# A nanobody on a DUF4111 domain-containing protein, one replacement at a time

An arginine stood out on this target's surface: a positive charge on a helix, set beside a histidine and an asparagine and close to a greasy patch. The target was a DUF4111 domain-containing protein from Clostridium sp. JN-9, and the binder was a nanobody, which reached the site with all three of its variable loops (CDRs). The structures and the binding verdicts alike were computed from modelled interfaces; nothing here was measured.

Target sequence: MVTIDNATYIILNLCRVLAYVQDGLVLSKKEGGEWGLKNIHRKYQGLIKEALVCYTSDQNMIPNASLAVEYCKYMKNNIGL

Starting nanobody: QVQLVESGGGLVQAGGSLRLSCAASGATSSLFAVTWFRQAPGKEREFVAAVQWDGDSTTYLPSVKGRFTISRDNAKNTVYLQMSSLKPEDTAVYYCGGVEYLITRRPDKYDYWGQGTQVTVSS

Computed backbone of the complex, before any changes:
Amino acid sequence: MVTIDNATYIILNLCRVLAYVQDGLVLSKKEGGEWGLKNIHRKYQGLIKEALVCYTSDQNMIPNASLAVEYCKYMKNNIGL
Amino acid sequence: QVQLVESGGGLVQAGGSLRLSCAASGATSSLFAVTWFRQAPGKEREFVAAVQWDGDSTTYLPSVKGRFTISRDNAKNTVYLQMSSLKPEDTAVYYCGGVEYLITRRPDKYDYWGQGTQVTVSS
């Protein structure tokens, strides 16, 4: 379940899982987000950038709800869930 | 539907340079990225370099980083692979692949492919 409290965590961890599934990479959360900015569809790059900024600044993320839902669906499809 | 056509392959001496082109036509607004792969005889297709169609992000196979440069000319709907300091182990058929949604090392995830262009590097 994605909530405001954990949005940064979920967004970056989905990047980590996808990088592992697609490219065999084992990444940190920061590295996962950086991989995501290079490899994930452009419509989600703003979301990933915000997650990286919030993660490194230790701040809570307040994502656009419909975009966050769409991102999770996109990631599940590409991960195979 | 996108069509991709490679050109620029050929025979070149080790240490030489070559520029490959991947011309895209059709519904190119649907592309997210164009990626070069290569396939040596008896080997699987290997990721070489990728560039986002509407962005500046590039990614390289470590063994070619610093020697190869991927670039894009938006006016011509063309992606280039500038290859320098070529080695015999770079000999392969080079393919450009196109994706709508995700850049990956997995060739089976690419939506569009060109016919390939042969690069042969003699010692």

The arginine is R42. In the starting model, the binder's D54 (CDR2) formed a salt bridge with it, F32 (CDR1) packed over it and over N39, I40 and H41, and the backbone of L31 (CDR1) hydrogen-bonded to it. Nearby, the side chain of Q52 (CDR2) hydrogen-bonded to Q45 and to the backbone of L37 and K38.

CDR3 covered the rest. L102 packed on the target's Q22, I40 and N78, while I103 lay along N39. T104, R105 and R106 sat near Q22 and D23, the acidic corner of the site. Numbering runs sequentially along each chain, so it will not match standard antibody schemes.

## 1. T59D/T104H

This mutant carried two replacements. T59, in CDR2, made only slight contact with the target's K38. T104, in CDR3, hydrogen-bonded to Q22 and D23 and packed on Q22.

The T59D/T104H mutant was predicted to bind the target far less tightly than the parent sequence, which was kept. Neither D59 nor H104 could be placed reliably in the model. Histidine is bulkier than threonine and may have fitted poorly beside Q22 and D23, but the two replacements came together and the loss cannot be assigned to either.

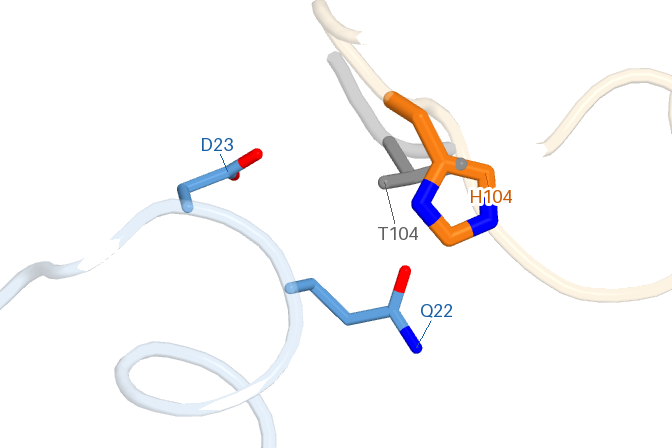
Close-up of T104H, with the old side chain in gray, the new one in orange and the target's Q22 and D23 in blue. The close-ups each come from a single predicted structure, whose polar contacts are dashed; the discussion ignores those that don't recur across predictions.

## 2. R106E

R106, near the end of the CDR3 contact region, packed on the target's Q22. The replacement swapped its positive charge for a negative one.

Predicted binding of the target after R106E deteriorated sharply, and the parent sequence stayed as it was. The model gave no dependable position for E106. The likely reason is charge: Q22 is next to the acidic D23, a poor neighborhood for a second acid.

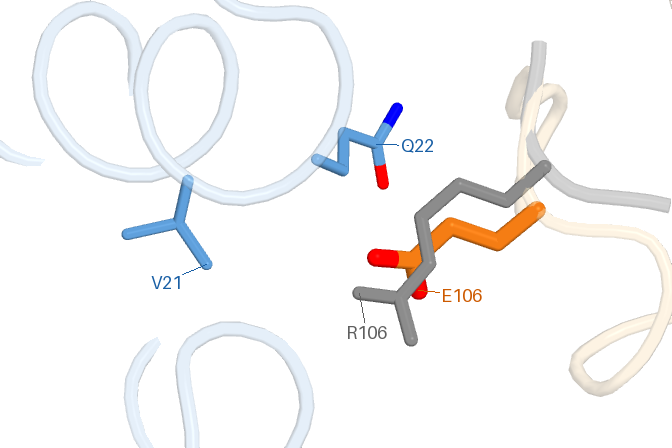
Close-up of R106E, with the old side chain in gray, the new one in orange and the target's V21 and Q22 in blue.

## 3. Y101N

Y101, in CDR3, worked through its backbone, which hydrogen-bonded to the backbone of the target's H41 and also to Y74. The replacement put a small polar amide where a large aromatic ring had been.

The Y101N change seemed to help, and by a large predicted margin, so N101 was carried into the parent sequence. The backbone bond to Y74 survived and the one to H41 did not, while N101 gained a hydrogen bond to N78. A compact polar side chain probably suited the polar N78 better than tyrosine had.

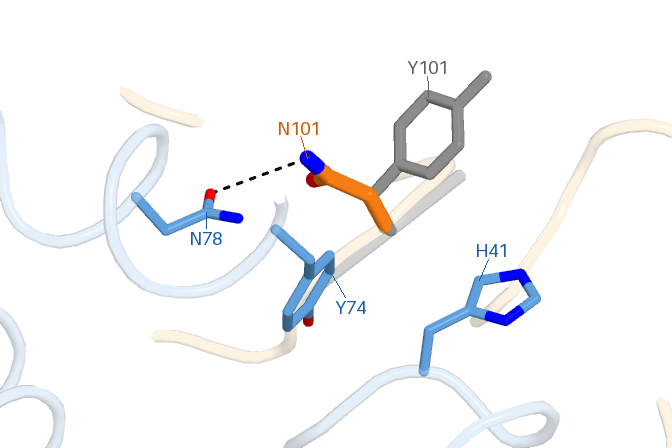
Close-up of Y101N, with the old side chain in gray, the new one in orange and the target's H41, Y74 and N78 in blue.

## 4. L102I

In the new parent sequence, L102 in CDR3 packed on the target's L18, Q22, I40 and N78. Isoleucine is equally greasy and has the same number of atoms, but it is branched differently.

The predicted annotation for L102I was affinity-reducing, and the replacement was dropped. I102 still packed on L18 and N78 but lost Q22 and I40. That thinner packing is the probable cause, since the two side chains hardly differ in polarity.

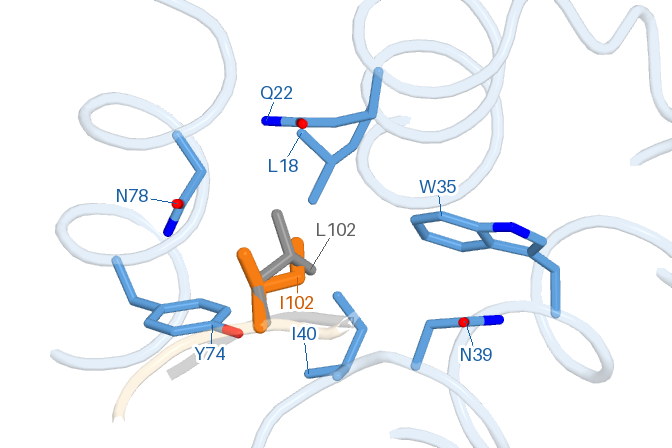
Close-up of L102I, with the old side chain in gray, the new one in orange and the target's residues, among them L18, Q22, I40 and N78, in blue.

## 5. T104S

T104 still hydrogen-bonded to the target's Q22 and D23 and packed on Q22. Serine keeps the hydroxyl group and loses a methyl.

Given T104S, the model expected binding that was essentially unaltered, and the parent sequence was retained. S104 itself made only faint contact with Q22 and D23, and L102 lost its packing on Q22 and I40. In return, the backbone of I103 hydrogen-bonded to Q22, and the side chain of K109 reached the backbone of N78. These gains and losses may simply have offset each other.

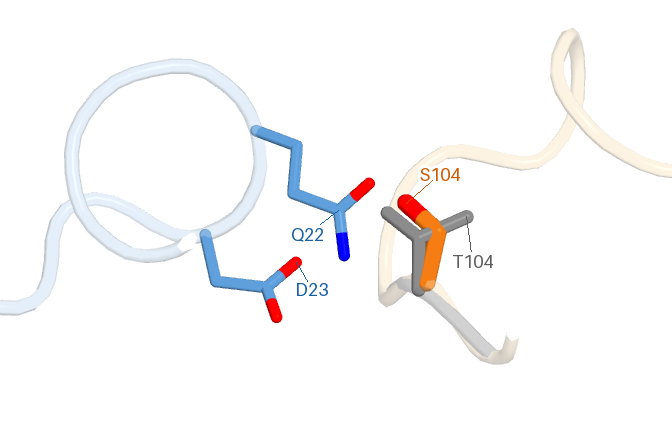
Close-up of T104S, with the old side chain in gray, the new one in orange and the target's Q22 and D23 in blue.

## 6. F32D

F32, in CDR1, spread its aromatic ring over the target's N39, I40, H41 and R42. The replacement was a small, negatively charged aspartate.

With F32D, predicted binding came out far weaker than for the parent sequence, which was kept. No convincing placement emerged for D32. An acid near R42 might look attractive on charge alone, but it probably could not make up for the broad nonpolar surface lost with phenylalanine.

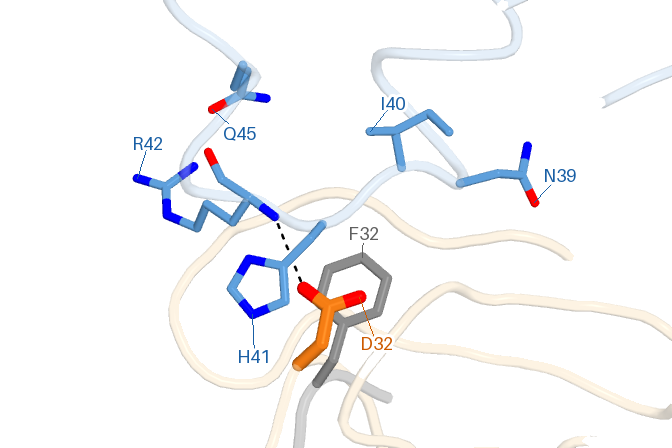
Close-up of F32D, with the old side chain in gray, the new one in orange and the target's residues, including N39, I40, H41 and R42, in blue.

## 7. R105Y

R105, in CDR3, hydrogen-bonded to the target's D23 through its backbone and packed against the same residue. The replacement removed the positive charge and brought in an aromatic ring.

The R105Y mutant was predicted to bind the target about as well as the parent sequence, and it was not adopted. Y105 kept both the backbone bond and the packing on D23, although T104 lost its packing on Q22. The preserved contacts probably explain the tie, because the backbone bond does not depend on the arginine's charge.

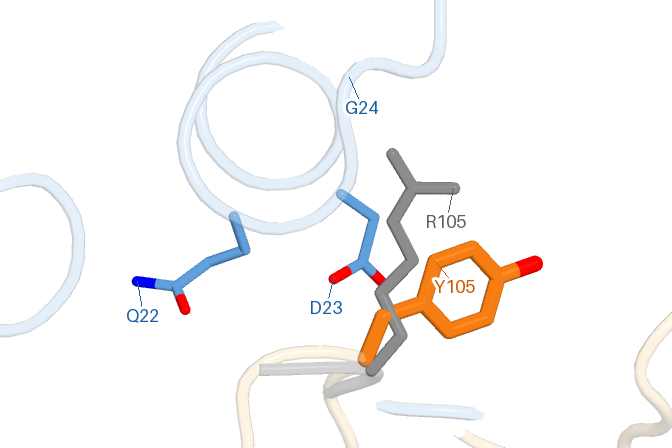
Close-up of R105Y, with the old side chain in gray, the new one in orange and the target's Q22, D23 and G24 in blue.

## 8. L102T

L102 still packed on the target's L18, Q22, I40 and N78. Threonine is smaller and carries a hydroxyl group.

Predicted binding of the target after L102T deteriorated sharply, and leucine stayed. T102 hydrogen-bonded to Q22 and packed on Y74, but its packing on L18, I40 and N78 was gone. Nearby, the backbone of I103 gained a bond to Q22 while T104 lost its own. A smaller, more polar side chain was probably a poor match for a pocket lined by L18 and I40.

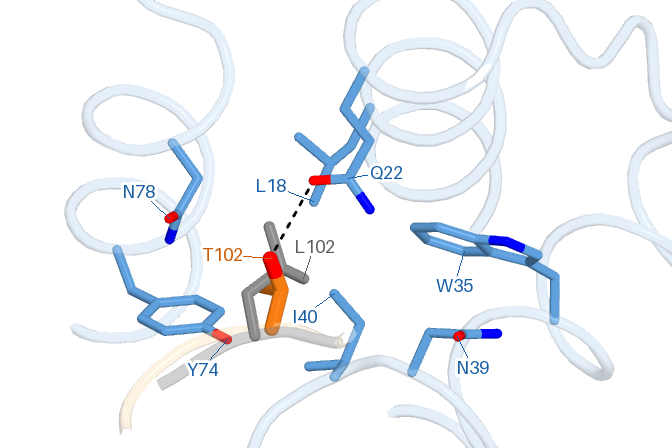
Close-up of L102T, with the old side chain in gray, the new one in orange and the target's residues, among them L18, Q22, I40, Y74 and N78, in blue.

## 9. F32L/S57Y

Two replacements were made together. F32 packed on the target's N39, I40, H41 and R42, while S57, in CDR2, only grazed K38.

The F32L/S57Y change seemed to do nothing to predicted binding, and the parent sequence was left alone. L32 packed on H41 only, and D54 lost its packing on R42, but Y57 packed on K38 and N39. The new tyrosine may have made up for the smaller side chain at position 32, though neither replacement was tested alone.

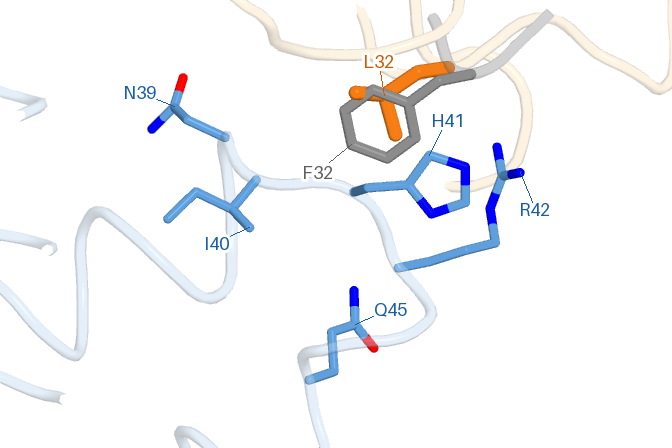
Close-up of F32L, with the old side chain in gray, the new one in orange and the target's residues, including N39, I40, H41 and R42, in blue.

## 10. L102I/T104S

This mutant joined two replacements already seen singly. L102 packed on the target's L18, Q22, I40 and N78; T104 hydrogen-bonded to Q22 and D23 and packed on Q22.

The predicted annotation for L102I/T104S was affinity-enhancing, by a clear margin, and both replacements entered the parent sequence. I102 packed on L18, I40 and N78, and S104 hydrogen-bonded to D23. The backbone of I103 bonded to Q22, and the side chain of K109 bonded to the backbone of N78. Alone, L102I had been predicted to weaken binding and T104S to leave it unchanged, so the benefit seems to belong to the pair. The smaller serine may have let isoleucine keep its packing on I40.

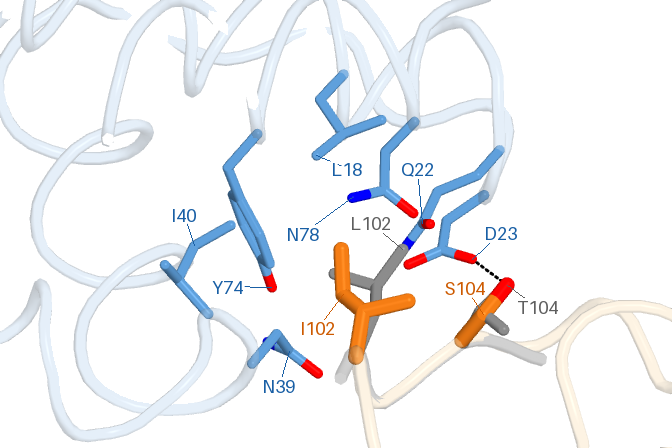
Close-up of L102I/T104S, with the old side chains in gray, the new ones in orange and the target's residues, among them L18, Q22, D23, I40 and N78, in blue.

## 11. I103S

I103, in CDR3, formed backbone hydrogen bonds with the target's Q22 and with the backbone of N39, and it packed on N39. Serine is smaller and polar.

Given I103S, the model expected binding that was greatly diminished, and isoleucine was kept. Yet S103 retained all of those contacts and added a hydrogen bond to N39. The contacts therefore do not explain the result; lost nonpolar bulk is a possible cause.

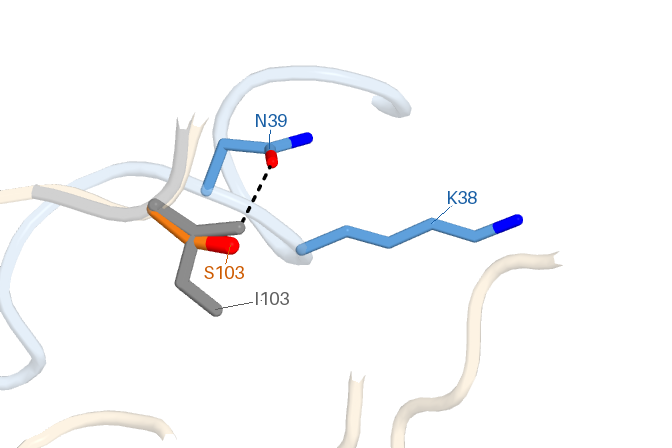
Close-up of I103S, with the old side chain in gray, the new one in orange and the target's K38 and N39 in blue.

## 12. R105E

R105 held the target's D23 through a backbone hydrogen bond and packing. This replacement reversed its charge.

With R105E, predicted binding came out far weaker than for the parent sequence, which did not change. E105 kept the bond and the packing but set a negative charge close to D23's own. Repulsion between the two acids is the likely reason, and it fits with the uncharged tyrosine having been tolerated here.

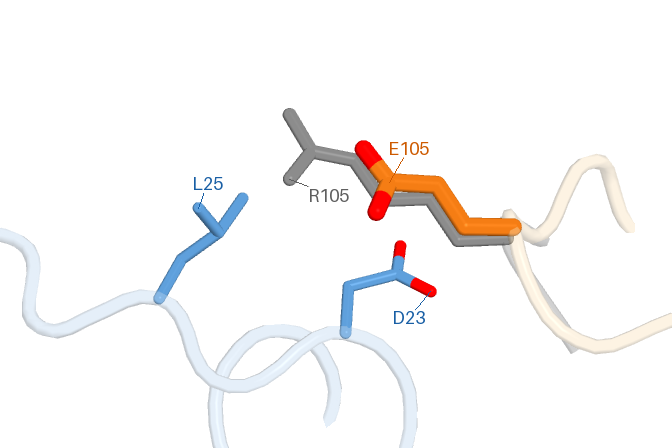
Close-up of R105E, with the old side chain in gray, the new one in orange and the target's D23 and L25 in blue.

## 13. I103P

The same I103, with its backbone bonds to the target's Q22 and N39 and its packing on N39, was replaced by proline.

The I103P mutant was predicted to bind the target far less tightly than the parent sequence, and it was set aside. The model could not settle P103 in a credible position. Proline's ring stiffens the backbone, which probably suited a position that relies on backbone hydrogen bonds badly.

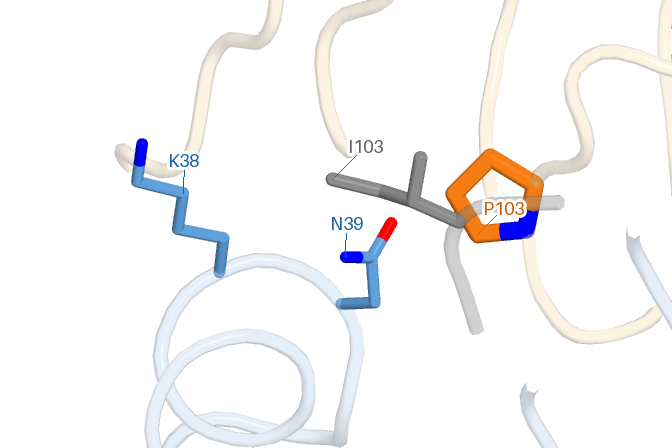
Close-up of I103P, with the old side chain in gray, the new one in orange and the target's K38 and N39 in blue.

## 14. N101Y

N101 hydrogen-bonded to the target's N78, and its backbone bonded to Y74. The replacement restored the original tyrosine, now alongside I102 and S104.

Predicted binding of the target after N101Y deteriorated, and asparagine was kept. Y101 held on to the backbone bond to Y74 but lost the one to N78. The missing polar contact is the probable reason, in line with the earlier exchange at this position.

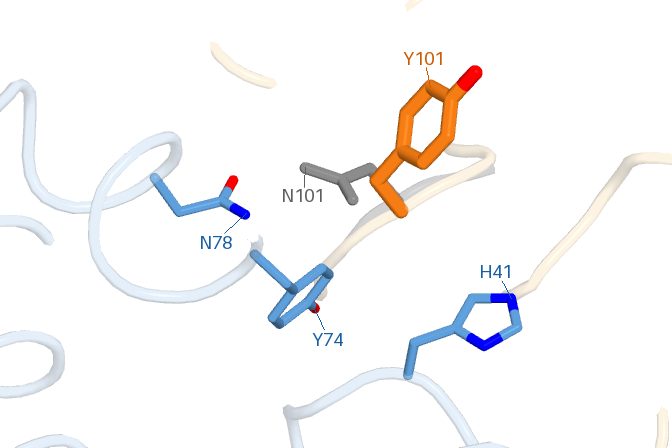
Close-up of N101Y, with the old side chain in gray, the new one in orange and the target's H41, Y74 and N78 in blue.

## 15. L31I/I103M

Two replacements were paired here. L31, in CDR1, hydrogen-bonded to the target's R42 through its backbone; I103 had its backbone bonds to Q22 and N39 and its packing on N39.

The L31I/I103M change seemed to hurt predicted binding badly, and the parent sequence was kept. Neither I31 nor M103 had a reliable modelled position. Both new side chains are nonpolar, so polarity offers no ready explanation, and the loss cannot be assigned to one or the other.

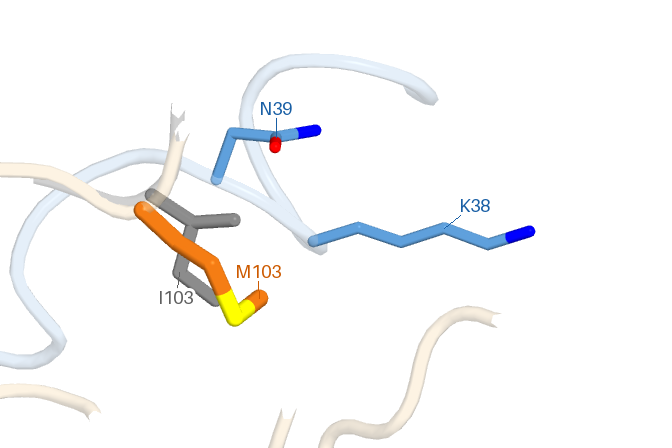
Close-up of I103M, with the old side chain in gray, the new one in orange and the target's K38 and N39 in blue.

## 16. S104R

S104 made a hydrogen bond to the target's D23. Arginine is far larger and positively charged.

The predicted annotation for S104R was strongly affinity-reducing, and serine stayed. R104 had no trustworthy placement. Opposite charge to D23 was evidently not enough in the model; the side chain was probably too large for the space.

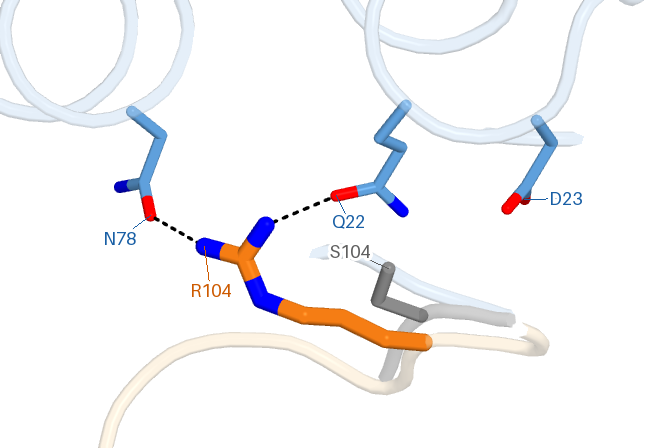
Close-up of S104R, with the old side chain in gray, the new one in orange and the target's Q22, D23 and N78 in blue.

## 17. S104Y

The same S104, bonded to the target's D23, was replaced by tyrosine, which keeps a hydroxyl group but places it on a large aromatic ring.

Given S104Y, the model expected binding that was greatly diminished, and the parent sequence stood. Y104 could not be positioned with confidence either. Size is again the likeliest problem, since a hydroxyl group was still present.

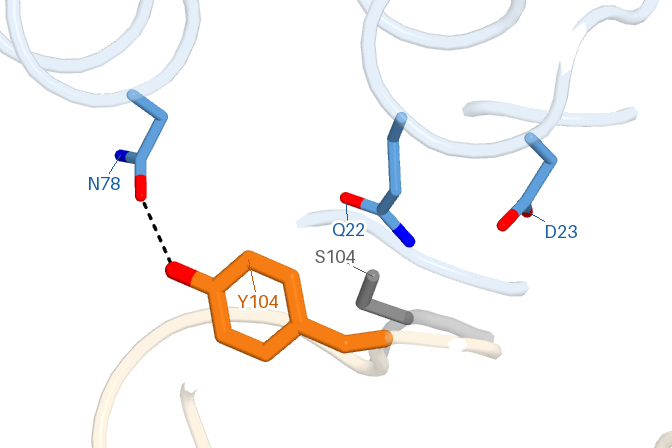
Close-up of S104Y, with the old side chain in gray, the new one in orange and the target's Q22, D23 and N78 in blue.

## The final design

The best design was the parent sequence left by L102I/T104S, which differed from the start by Y101N, L102I and T104S. It was predicted to bind far more tightly than the starting nanobody.

Final nanobody: QVQLVESGGGLVQAGGSLRLSCAASGATSSLFAVTWFRQAPGKEREFVAAVQWDGDSTTYLPSVKGRFTISRDNAKNTVYLQMSSLKPEDTAVYYCGGVENIISRRPDKYDYWGQGTQVTVSS

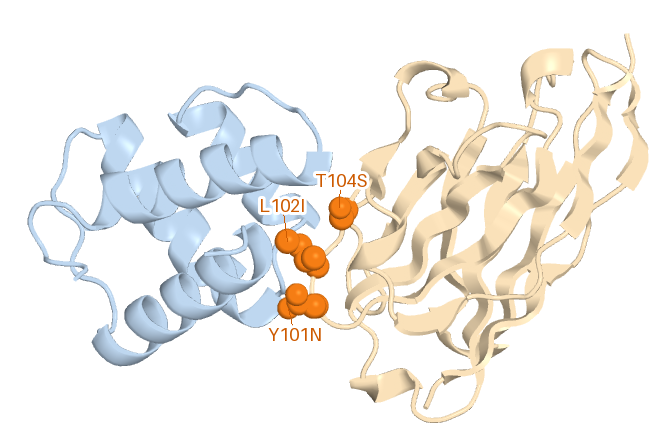
The whole final complex, with the target in pale blue, the binder in pale orange and the side chains that differ from the start shown as orange spheres.

## What this target wants from a binder

The predictions favor a CDR3 whose neighboring residues do quite different jobs. Position 101 should be small and polar: asparagine, bonded to the target's N78, was preferred to tyrosine in both directions. Position 102 should be nonpolar, to pack on L18 and I40. Leucine was better than isoleucine beside T104, isoleucine did well together with S104, and threonine was poor.

Position 103 favors isoleucine. Serine and proline were both predicted to be much worse, and methionine was seen only in a losing pair. Position 104, facing D23, favors a small hydroxyl side chain. Serine and threonine were about equal when exchanged alone, whereas arginine and tyrosine were strongly disfavored; histidine also lost, but alongside another replacement.

Near Q22 and D23, the binder should avoid acids. Glutamate was predicted to be harmful at both 105 and 106, while arginine and tyrosine were equivalent at 105.

Around R42, F32 appears valuable and aspartate is a poor substitute for it. Leucine was tolerated there only alongside S57Y, so its own effect is unknown. D54's salt bridge with R42 and Q52's bonds to the backbone of L37 and K38 look worth keeping, but neither residue was varied, so that advice rests on the modelled contacts alone.